How does a small protein grip a surface that asks for several kinds of chemistry at once? Our site, on COMM domain-containing protein 1 from Rousettus aegyptiacus, offers a strand edge that needs hydrogen bonds, a tryptophan to cover, and hydrophobic patches bordered by charges. All the structures and binding outcomes we will follow are computational estimates, and none has been measured.

Here is the target: MAGELESCKPLSGLLNGLAQEAFHGHSGITEELLQSQLYPEVPLEEFRPFLAKMRGILKSIASADMDFNQLEAFLTAQTKKQGGITSDQAAVISKFWKSHKTKIRESLMNQSRWDSELRGLTWRVDGKSQSRHSAQIHTPVAIVELEIGKSGQESEFLCLEFDEAKVNQVLKKLSEVEESISTLMQPA

And here is our starting minibinder, 68 residues long: SSRIYFKRYRGYIFILIVRDRYSILIVIDRDGDIELFVSKDPSEPAFYIRRDGDRVYVYDSDGNLLYN

The two are predicted to dock like this:
């Protein structure tokens, strides 16, 4: 790694940029922007694995909502790991998490809140009539009705229409997911 | 048993199916195109949905971008 990557001066800014992109909904924060503004002397090819490592560390900390003891243990392990972080980098990450933990948690909770339930699903296949030149063509469509409700509230209904191509795509994707689930559900 | 959750955002529809050992996220875009994702992570949430104007981004629990 270049010596610029071991410098901790831009790391706090990098962590803030990663958090803005990952947790606070800012879509304009690309790897090119972060490299050009924070690590401009580091080639993008060397910056990418460093950025991926810092993103992974931050996501691990945030997904576990680490308290100070968990954070210390985690960062210590990262300093002892081959290809890990320096003690100076760990200190910056520790300070960043301590000051940003509450806002990050609140952002993730708000964006990930699921307060509506799917209470029912019905479907039928209809023939959709349309003219093509002088001939009338009937194409099959699936009409899917979703019954939706928040706790303590009456249901509302939403209808969706899917043409045959979209139904076939969904069936293929469901088959792939079913195979993945079968693999995941097998015990060791 | 399973629980099935629903979200709407700017014409997108999200359906989350939570089972004991996996979750499935269904994303339906404004044109009716459908994507499905499975997560082996038993935690909730197994998927993170970030909203940015008319765009949505979906991440797994490891931070990998699944959908944009």
């Amino acid at each position: 790694m270049a010596g610029e990557l071991e410098s901790c001066k831009p790391l706090s800014g990098l962590l803030n940029g990663l958090a803005q992109e990952a947790f606070h909904g800012h879509s304009g924060i690309t790897e090119e922007l972060l490299q050009s503004q924070l690590y401009p002397e580091v080639p993008l090819e060397e910056f990418r694995p460093f950025l991926a490592k810092m993103r992974g560390i931050l996501k691990s900390i945030a997904s576990a909502d680490m308290d100070f003891n968990q954070l210390e243990a985690f960062l210590t392990a990262q300093t002892k790991k081959q290809g890990g972080i320096t003690s100076d980098q760990a200190a910056v990450i520790s300070k960043f998490w301590k000051s940003h933990k509450t806002k990050i948690r609140e952002s993730l909770m708000n964006q990930s809140r699921w307060d509506s339930e799917l209470r029912g699903l019905t479907w039928r296949v209809d023939g959709k009539s349309q003219s093509r030149h002088s001939a009338q063509i009937h194409t099959p469509v699936a009409i899917v009705e979703l019954e939706i409700g928040k706790s303590g509230q009456e249901s509302e209904f939403l209808c969706l229409e899917f043409d045959e191509a979209k139904v076939n795509q969904v069936l293929k994707k469901l088959s792939e997911v079913e195979e993945s689930i079968s693999t995941l559900m097998q015990p060791a | 048993s399973s629980r099935i959750y629903f979200k709407r955002y700017r014409g997108y529809i999200f359906i989350l199916i939570v089972r004991d050992r996996y979750s499935i996220l269904i994303v339906i875009d404004r044109d009716g195109d459908i994507e499905l994702f499975v997560s082996k992570d038993p935690s909730e949430p197994a998927f993170y949905i970030r909203r940015d104007g008319d765009r949505v981004y979906v991440y797994d629990s490891d931070g990998n971008l699944l959908y944009n």

Binder Ile4 and Phe6 pair their backbones with target Leu118 and Ser116. Several binder side chains gather around target Trp114, while the third and fourth strands meet the target helix running from Lys166 to Met185. Each mutant is made from, and compared with, the best design so far, the current lead.

## Mutant 1: Y59H

We begin on the binder's sixth strand, where Y59H replaces a tyrosine that has no steady contact with the target. The predicted effect is neutral. Histidine finds no partner either, which probably explains the indifference, and Tyr59 stays.

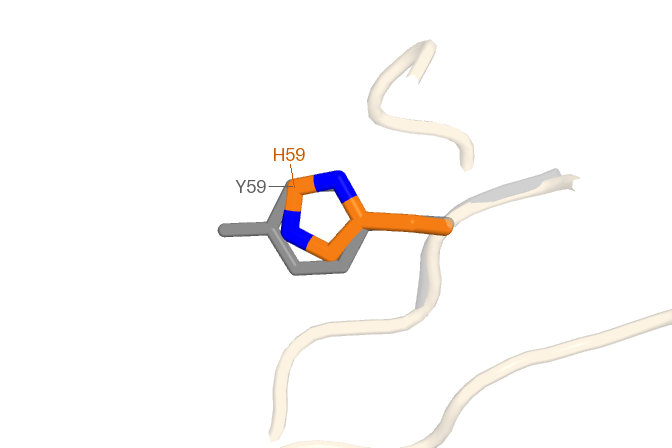
Y59H, with the old binder laid onto the new pose, the old side chain gray and the new one orange; target residues, blue in close-ups, are too distant to appear. Each close-up shows one of several predicted models, with close polar atoms joined by dashes; only those that persist from model to model count as bonds in the text.

## Mutant 2: I15A

I15A trims a second-strand isoleucine that only grazes target Leu118 and Leu146. This mutant comes out behind in the prediction. Alanine makes no lasting contact, binder Phe6 trades target Leu158 for Leu118, and binder Ile28 leaves target Phe162. The isoleucine may therefore support the packing of its neighbours.

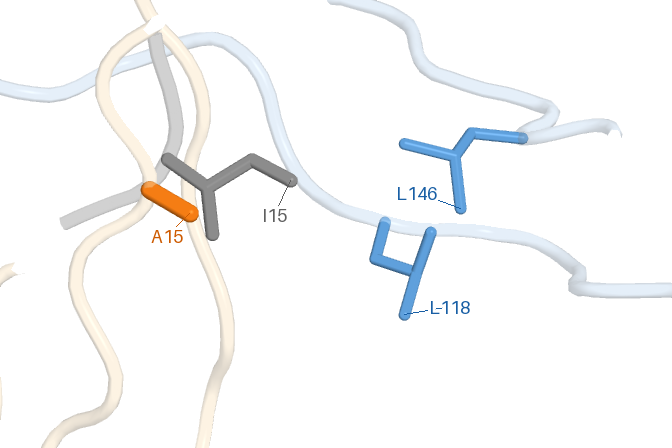
I15A beside target Leu118 and Leu146.

## Mutant 3: L16M/R50T

L16M/R50T changes second-strand Leu16, which rests on target Trp114, and fifth-strand Arg50, which brushes target Ala22 and Gln111. The pair comes out level in the prediction and is set aside. Met16 still covers the tryptophan, Thr50 skims target Leu108 and Gln111, and binder Ile28 loses target Phe162. Apparently we have exchanged like for like, one hydrophobic contact and one marginal one.

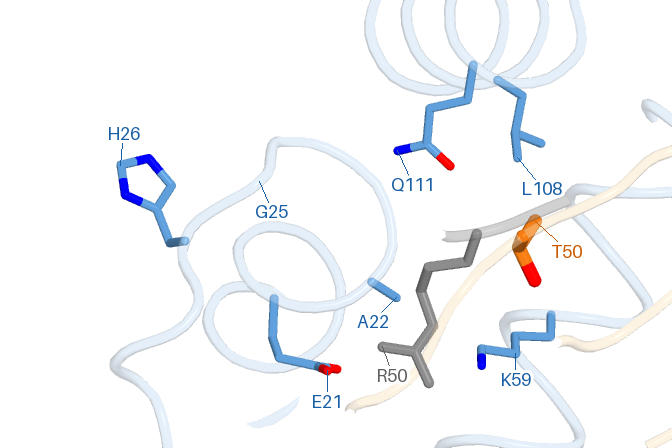
R50T among target residues including Ala22, Leu108 and Gln111.

## Mutant 4: I34V

On the fourth strand, I34V removes one carbon from a side chain lying against target Phe162 and Val170. The predicted effect is positive, and this becomes the current lead. Val34 keeps Val170 but gives up Phe162, and binder Val38 loses target Ile181. Those losses do not explain the gain, though a smaller side chain may sit more easily against the helix.

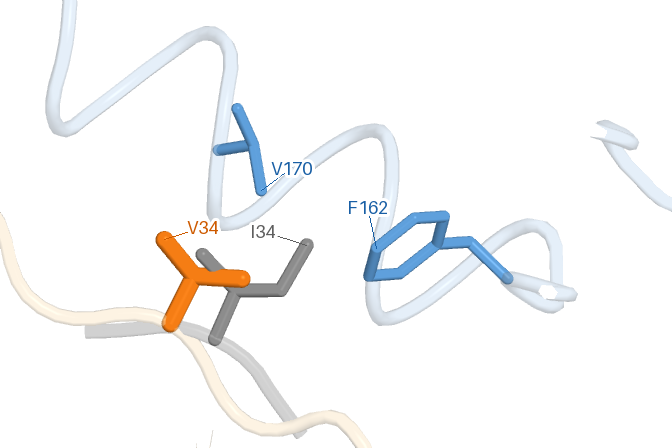
I34V with target Phe162 and Val170.

## Mutant 5: K40A

K40A shortens a loop lysine that touches target Leu184. The prediction is essentially unchanged, so the current lead stands. Alanine still reaches Leu184, although binder Ile28 slips off target Phe162. The lysine's length and charge seem to add little here.

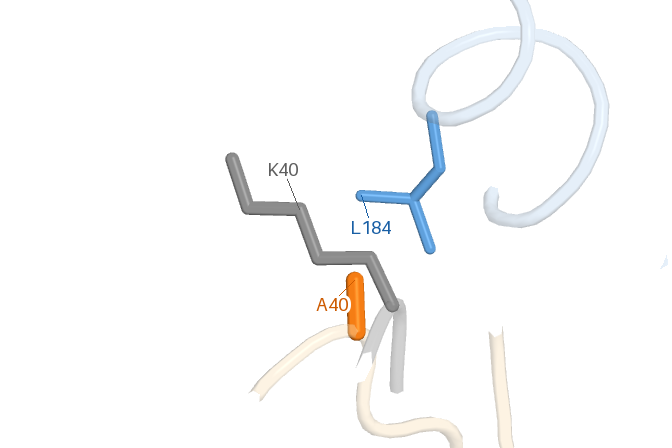
K40A next to target Leu184.

## Mutant 6: I49V

Next, I49V shortens a fifth-strand residue in the cluster around target Trp114. The predicted effect is neutral, and we keep isoleucine. Valine holds the contact, while binder Pro45 and the backbone of binder Phe47 also engage the tryptophan. Small adjustments may make up for the missing carbon.

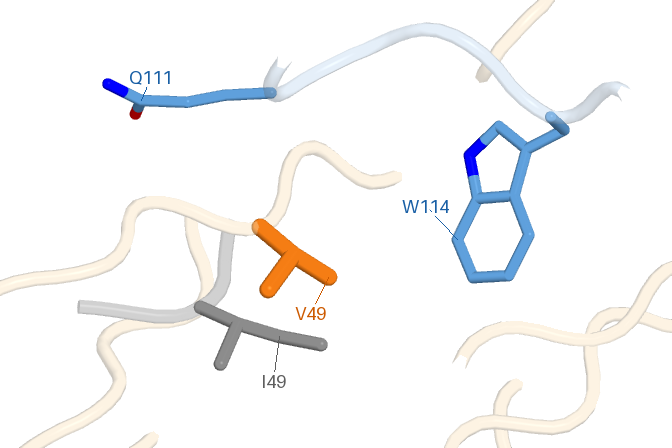
I49V with target Gln111 and Trp114.

## Mutant 7: I4V/R50F

I4V/R50F alters first-strand Ile4, which meets target Leu118 through backbone and side chain, and Arg50, which has no steady partner in the current lead. This mutant comes out ahead in the prediction, and both mutations are carried forward.

Val4 does what isoleucine did. Phe50, however, settles against target Phe23, Lys59 and Leu108, where a ring, a lysine's hydrocarbon stem and a leucine offer good company for an aromatic group. Nearby, binder Tyr48 now touches target Ser63 and hydrogen-bonds to Arg105. There are possible costs: binder Asp52 approaches the like charge of target Glu21, and binder Asp31 loses its backbone bond to target Lys166. The new patch is the likely source of the gain, but we cannot separate the two mutations.

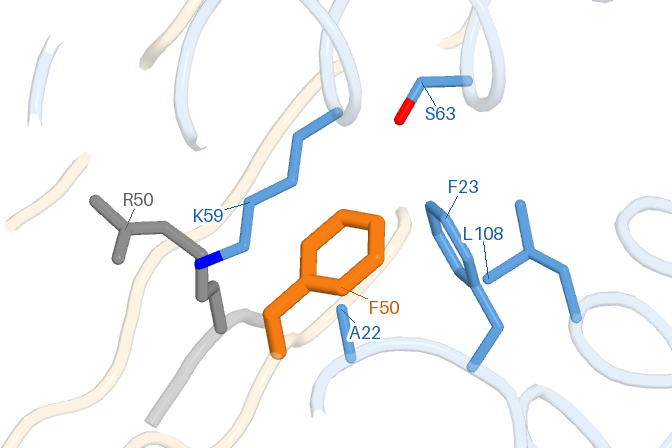
R50F with target Ala22, Phe23, Lys59, Ser63 and Leu108.

## Mutant 8: P45L

P45L replaces a loop proline that sits against target Met109 and Ser112. In the prediction it ties with the current lead, and proline stays. Leucine retains only Met109, while binder Tyr48 picks up Ser112. Binder Glu44 gains a hydrogen bond and binder Lys7 loses one, so the changes may simply cancel.

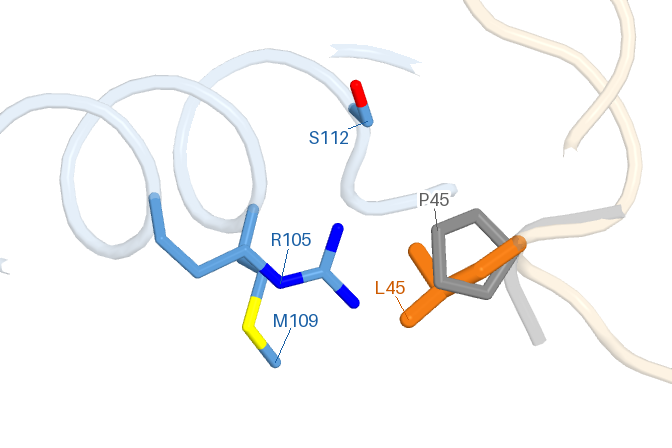
P45L near target Arg105, Met109 and Ser112.

## Mutant 9: F6W/K40L

Now consider F6W/K40L. Binder Phe6 pairs with the backbone of target Ser116 and lays its ring against Leu146, Ile148 and Leu158; binder Lys40 touches target Leu184. The predicted effect is strongly negative.

Trp6 keeps the backbone pairing but loses Leu146, and Leu40 adds target Met185. Binder Ile13 and Ile24 part from target Leu160 and Ile181, respectively. Since position 40 tolerated alanine, an oversized indole at position 6 is the likelier cause, though neither mutation is tested alone.

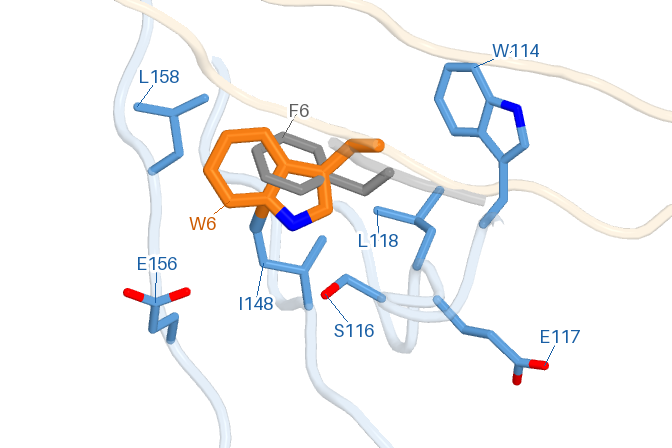
F6W amid target residues including Ser116, Ile148 and Leu158.

## Mutant 10: F14V/Y59Q

F14V/Y59Q removes two binder rings: second-strand Phe14, on target Trp114, and Tyr59, which by now lies along target Lys59, Ser60 and Ser63. The pair comes out behind in the prediction. Val14 still touches the tryptophan, and Gln59 replaces the ring's packing with a hydrogen bond to the backbone of Ser63. Binder Pro45 loses its contacts as the fifth strand finds others. Reduced aromatic surface at either position could be responsible.

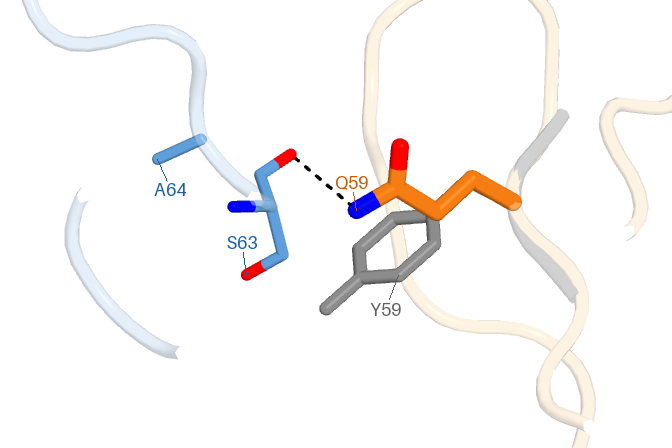
Y59Q with target Ser63 and Ala64, the old binder laid onto the new pose.

## Mutant 11: G32A

G32A adds a methyl group to a fourth-strand glycine that scarcely reaches target Phe162 and Lys166. Here the predicted effect is positive, and Ala32 joins the current lead. It now rests against both residues, plausibly filling a small gap, and it may also stiffen the strand. Farther away, binder Glu44 gains packing and a hydrogen bond with target Trp114.

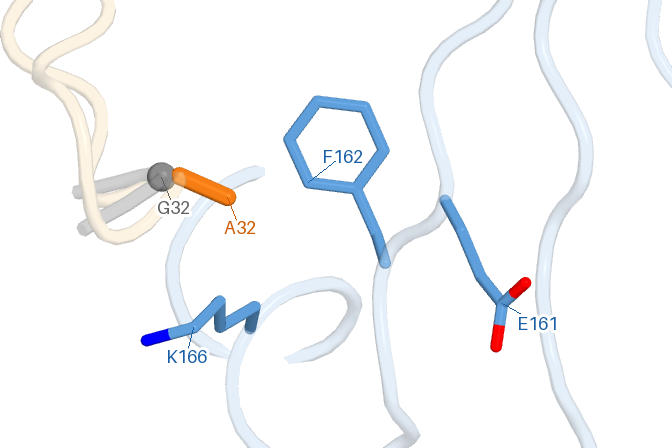
G32A facing target Glu161, Phe162 and Lys166.

## Mutant 12: V34Y

With V34Y, a large ring replaces the valine, which currently contacts target Phe162 and Val170. The mutant comes out behind in the prediction. Tyr34 lies instead against target Lys173, Glu176 and Val177, and binder Ile13, Ile15 and Ile24 each lose a hydrophobic contact. The ring probably cannot fit the original space, consistent with the earlier preference for valine over isoleucine.

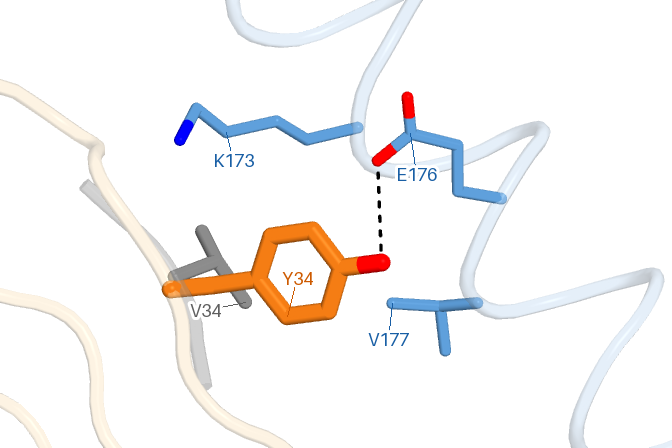
V34Y with target Lys173, Glu176 and Val177, the old binder laid onto the new pose.

## Mutant 13: Y5Q/F14Y

Y5Q/F14Y changes aromatic residues on the first and second strands, both touching target Trp114. The predicted effect is negative. Both replacements still reach the tryptophan, but binder Glu44 lets go of it, and the salt bridge from binder Arg8 to target Glu156 disappears, although binder Asp52 forms one with target Lys59. More polar surroundings may suit the indole less well; we cannot say which mutation matters more.

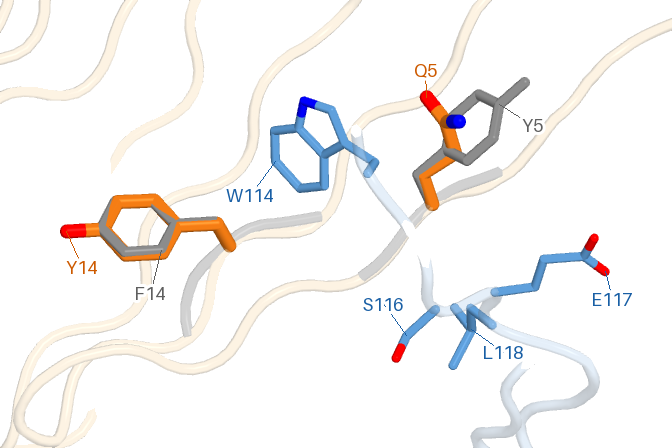
Y5Q/F14Y with target Trp114, Ser116, Glu117 and Leu118.

## Mutant 14: R21A

R21A cuts back a loop arginine that leans on target Met185. It comes out even in the prediction and is not adopted. Alanine preserves the contact, suggesting that the arginine's charged tip contributes little.

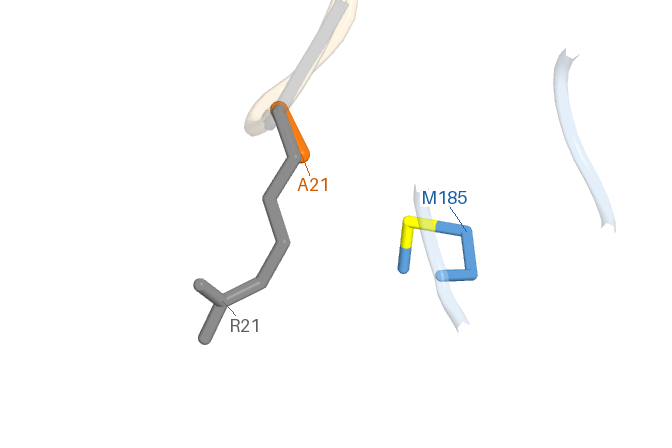
R21A beside target Met185.

## Mutant 15: Y48N

Y48N replaces a fifth-strand tyrosine that touches target Ser63, Leu108, Met109 and Ser112 and hydrogen-bonds to Arg105. The prediction puts this mutant behind. Asparagine keeps Ser63 and bonds to Ser112, but loses the other partners, and binder Glu44 again releases target Trp114. A short amide seemingly cannot replace a ring that covers hydrophobic surface while presenting a hydroxyl.

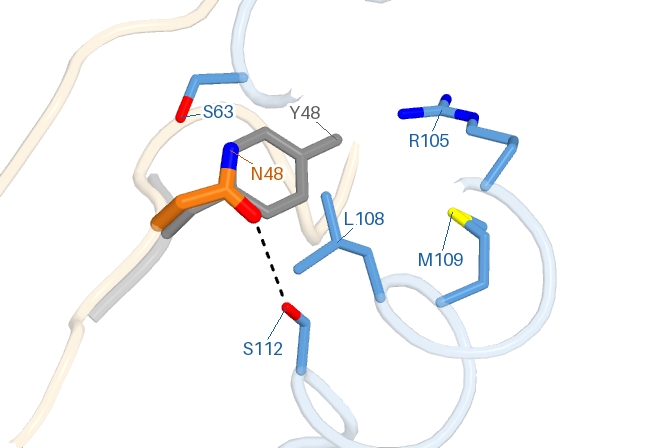
Y48N with target Ser63, Arg105, Leu108, Met109 and Ser112.

## Mutant 16: I13N/I15Y

On the second strand, I13N/I15Y changes Ile13, against target Leu158 and Leu160, and Ile15, against target Leu118. Together their predicted effect is negative. Asn13 hardly reaches its leucines, Tyr15 shifts to target Leu146, and binder Ala32 loses target Phe162. Polarity at one position, bulk at the other, or both may disturb this hydrophobic face.

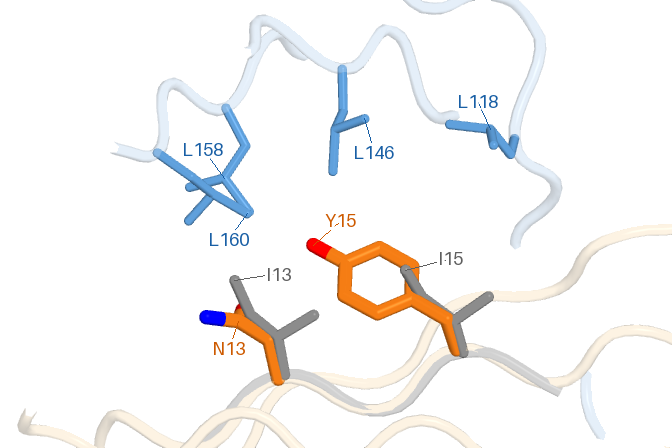
I13N/I15Y with target Leu118, Leu146, Leu158 and Leu160.

## Mutant 17: Y59W

Y59W enlarges the binder ring lying along target Lys59, Ser60 and Ser63. It comes out far behind in the prediction. Trp59 retains only Ser63, which binder Tyr48 loses, and binder Glu44 leaves target Trp114. The indole may be too bulky for this helix surface. Histidine was tolerated here, but at a stage when the position made no steady contact.

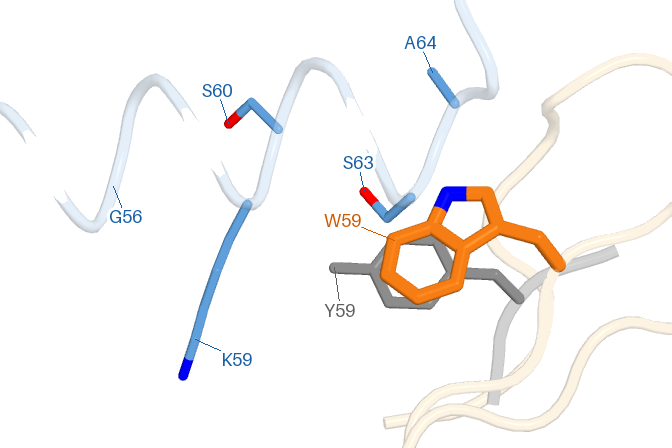
Y59W with target Gly56, Lys59, Ser60, Ser63 and Ala64.

## What this target asks for

The best design is mutant 11, which carries I4V/G32A/I34V/R50F. It comes out far ahead of the start in the prediction, and its interface is modelled with confidence.

Here is its sequence: SSRVYFKRYRGYIFILIVRDRYSILIVIDRDADVELFVSKDPSEPAFYIFRDGDRVYVYDSDGNLLYN

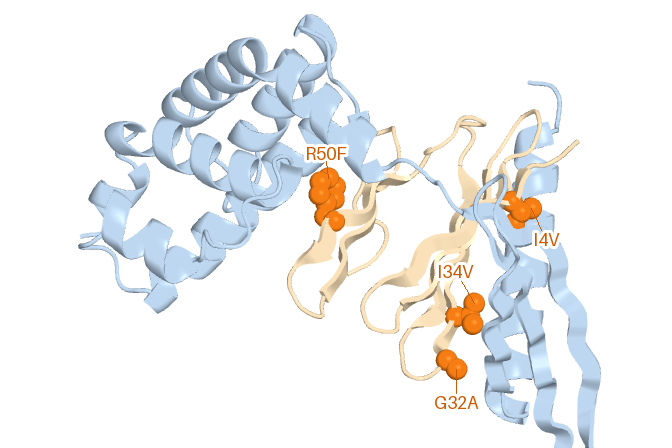
The final complex, with the target pale blue, the binder pale orange and the side chains of I4V/G32A/I34V/R50F as orange spheres.

The predictions favor a binder that pairs its backbone at positions 4 and 6 with the target's strand edge, and covers the neighbouring hydrophobic face with Phe6, Ile13 and Ile15. Around target Trp114, they favor keeping binder Tyr5 and Phe14, with some freedom among hydrophobic side chains at 16 and 49. Near target Phe162 and Val170, small nonpolar residues do best: alanine at 32 and valine at 34. Across the helical patch that includes target Phe23, Ser63 and Leu108, the preferred set is aromatic, with binder Tyr48, Phe50 and Tyr59.

Binder loop positions 21, 40 and 45 each tolerate a substitution, without predicted benefit. What the predictions discourage is oversized rings at 34 and 59, and probably at 6, along with alanine at 15 and small polar residues where a ring or branched side chain already covers hydrophobic surface.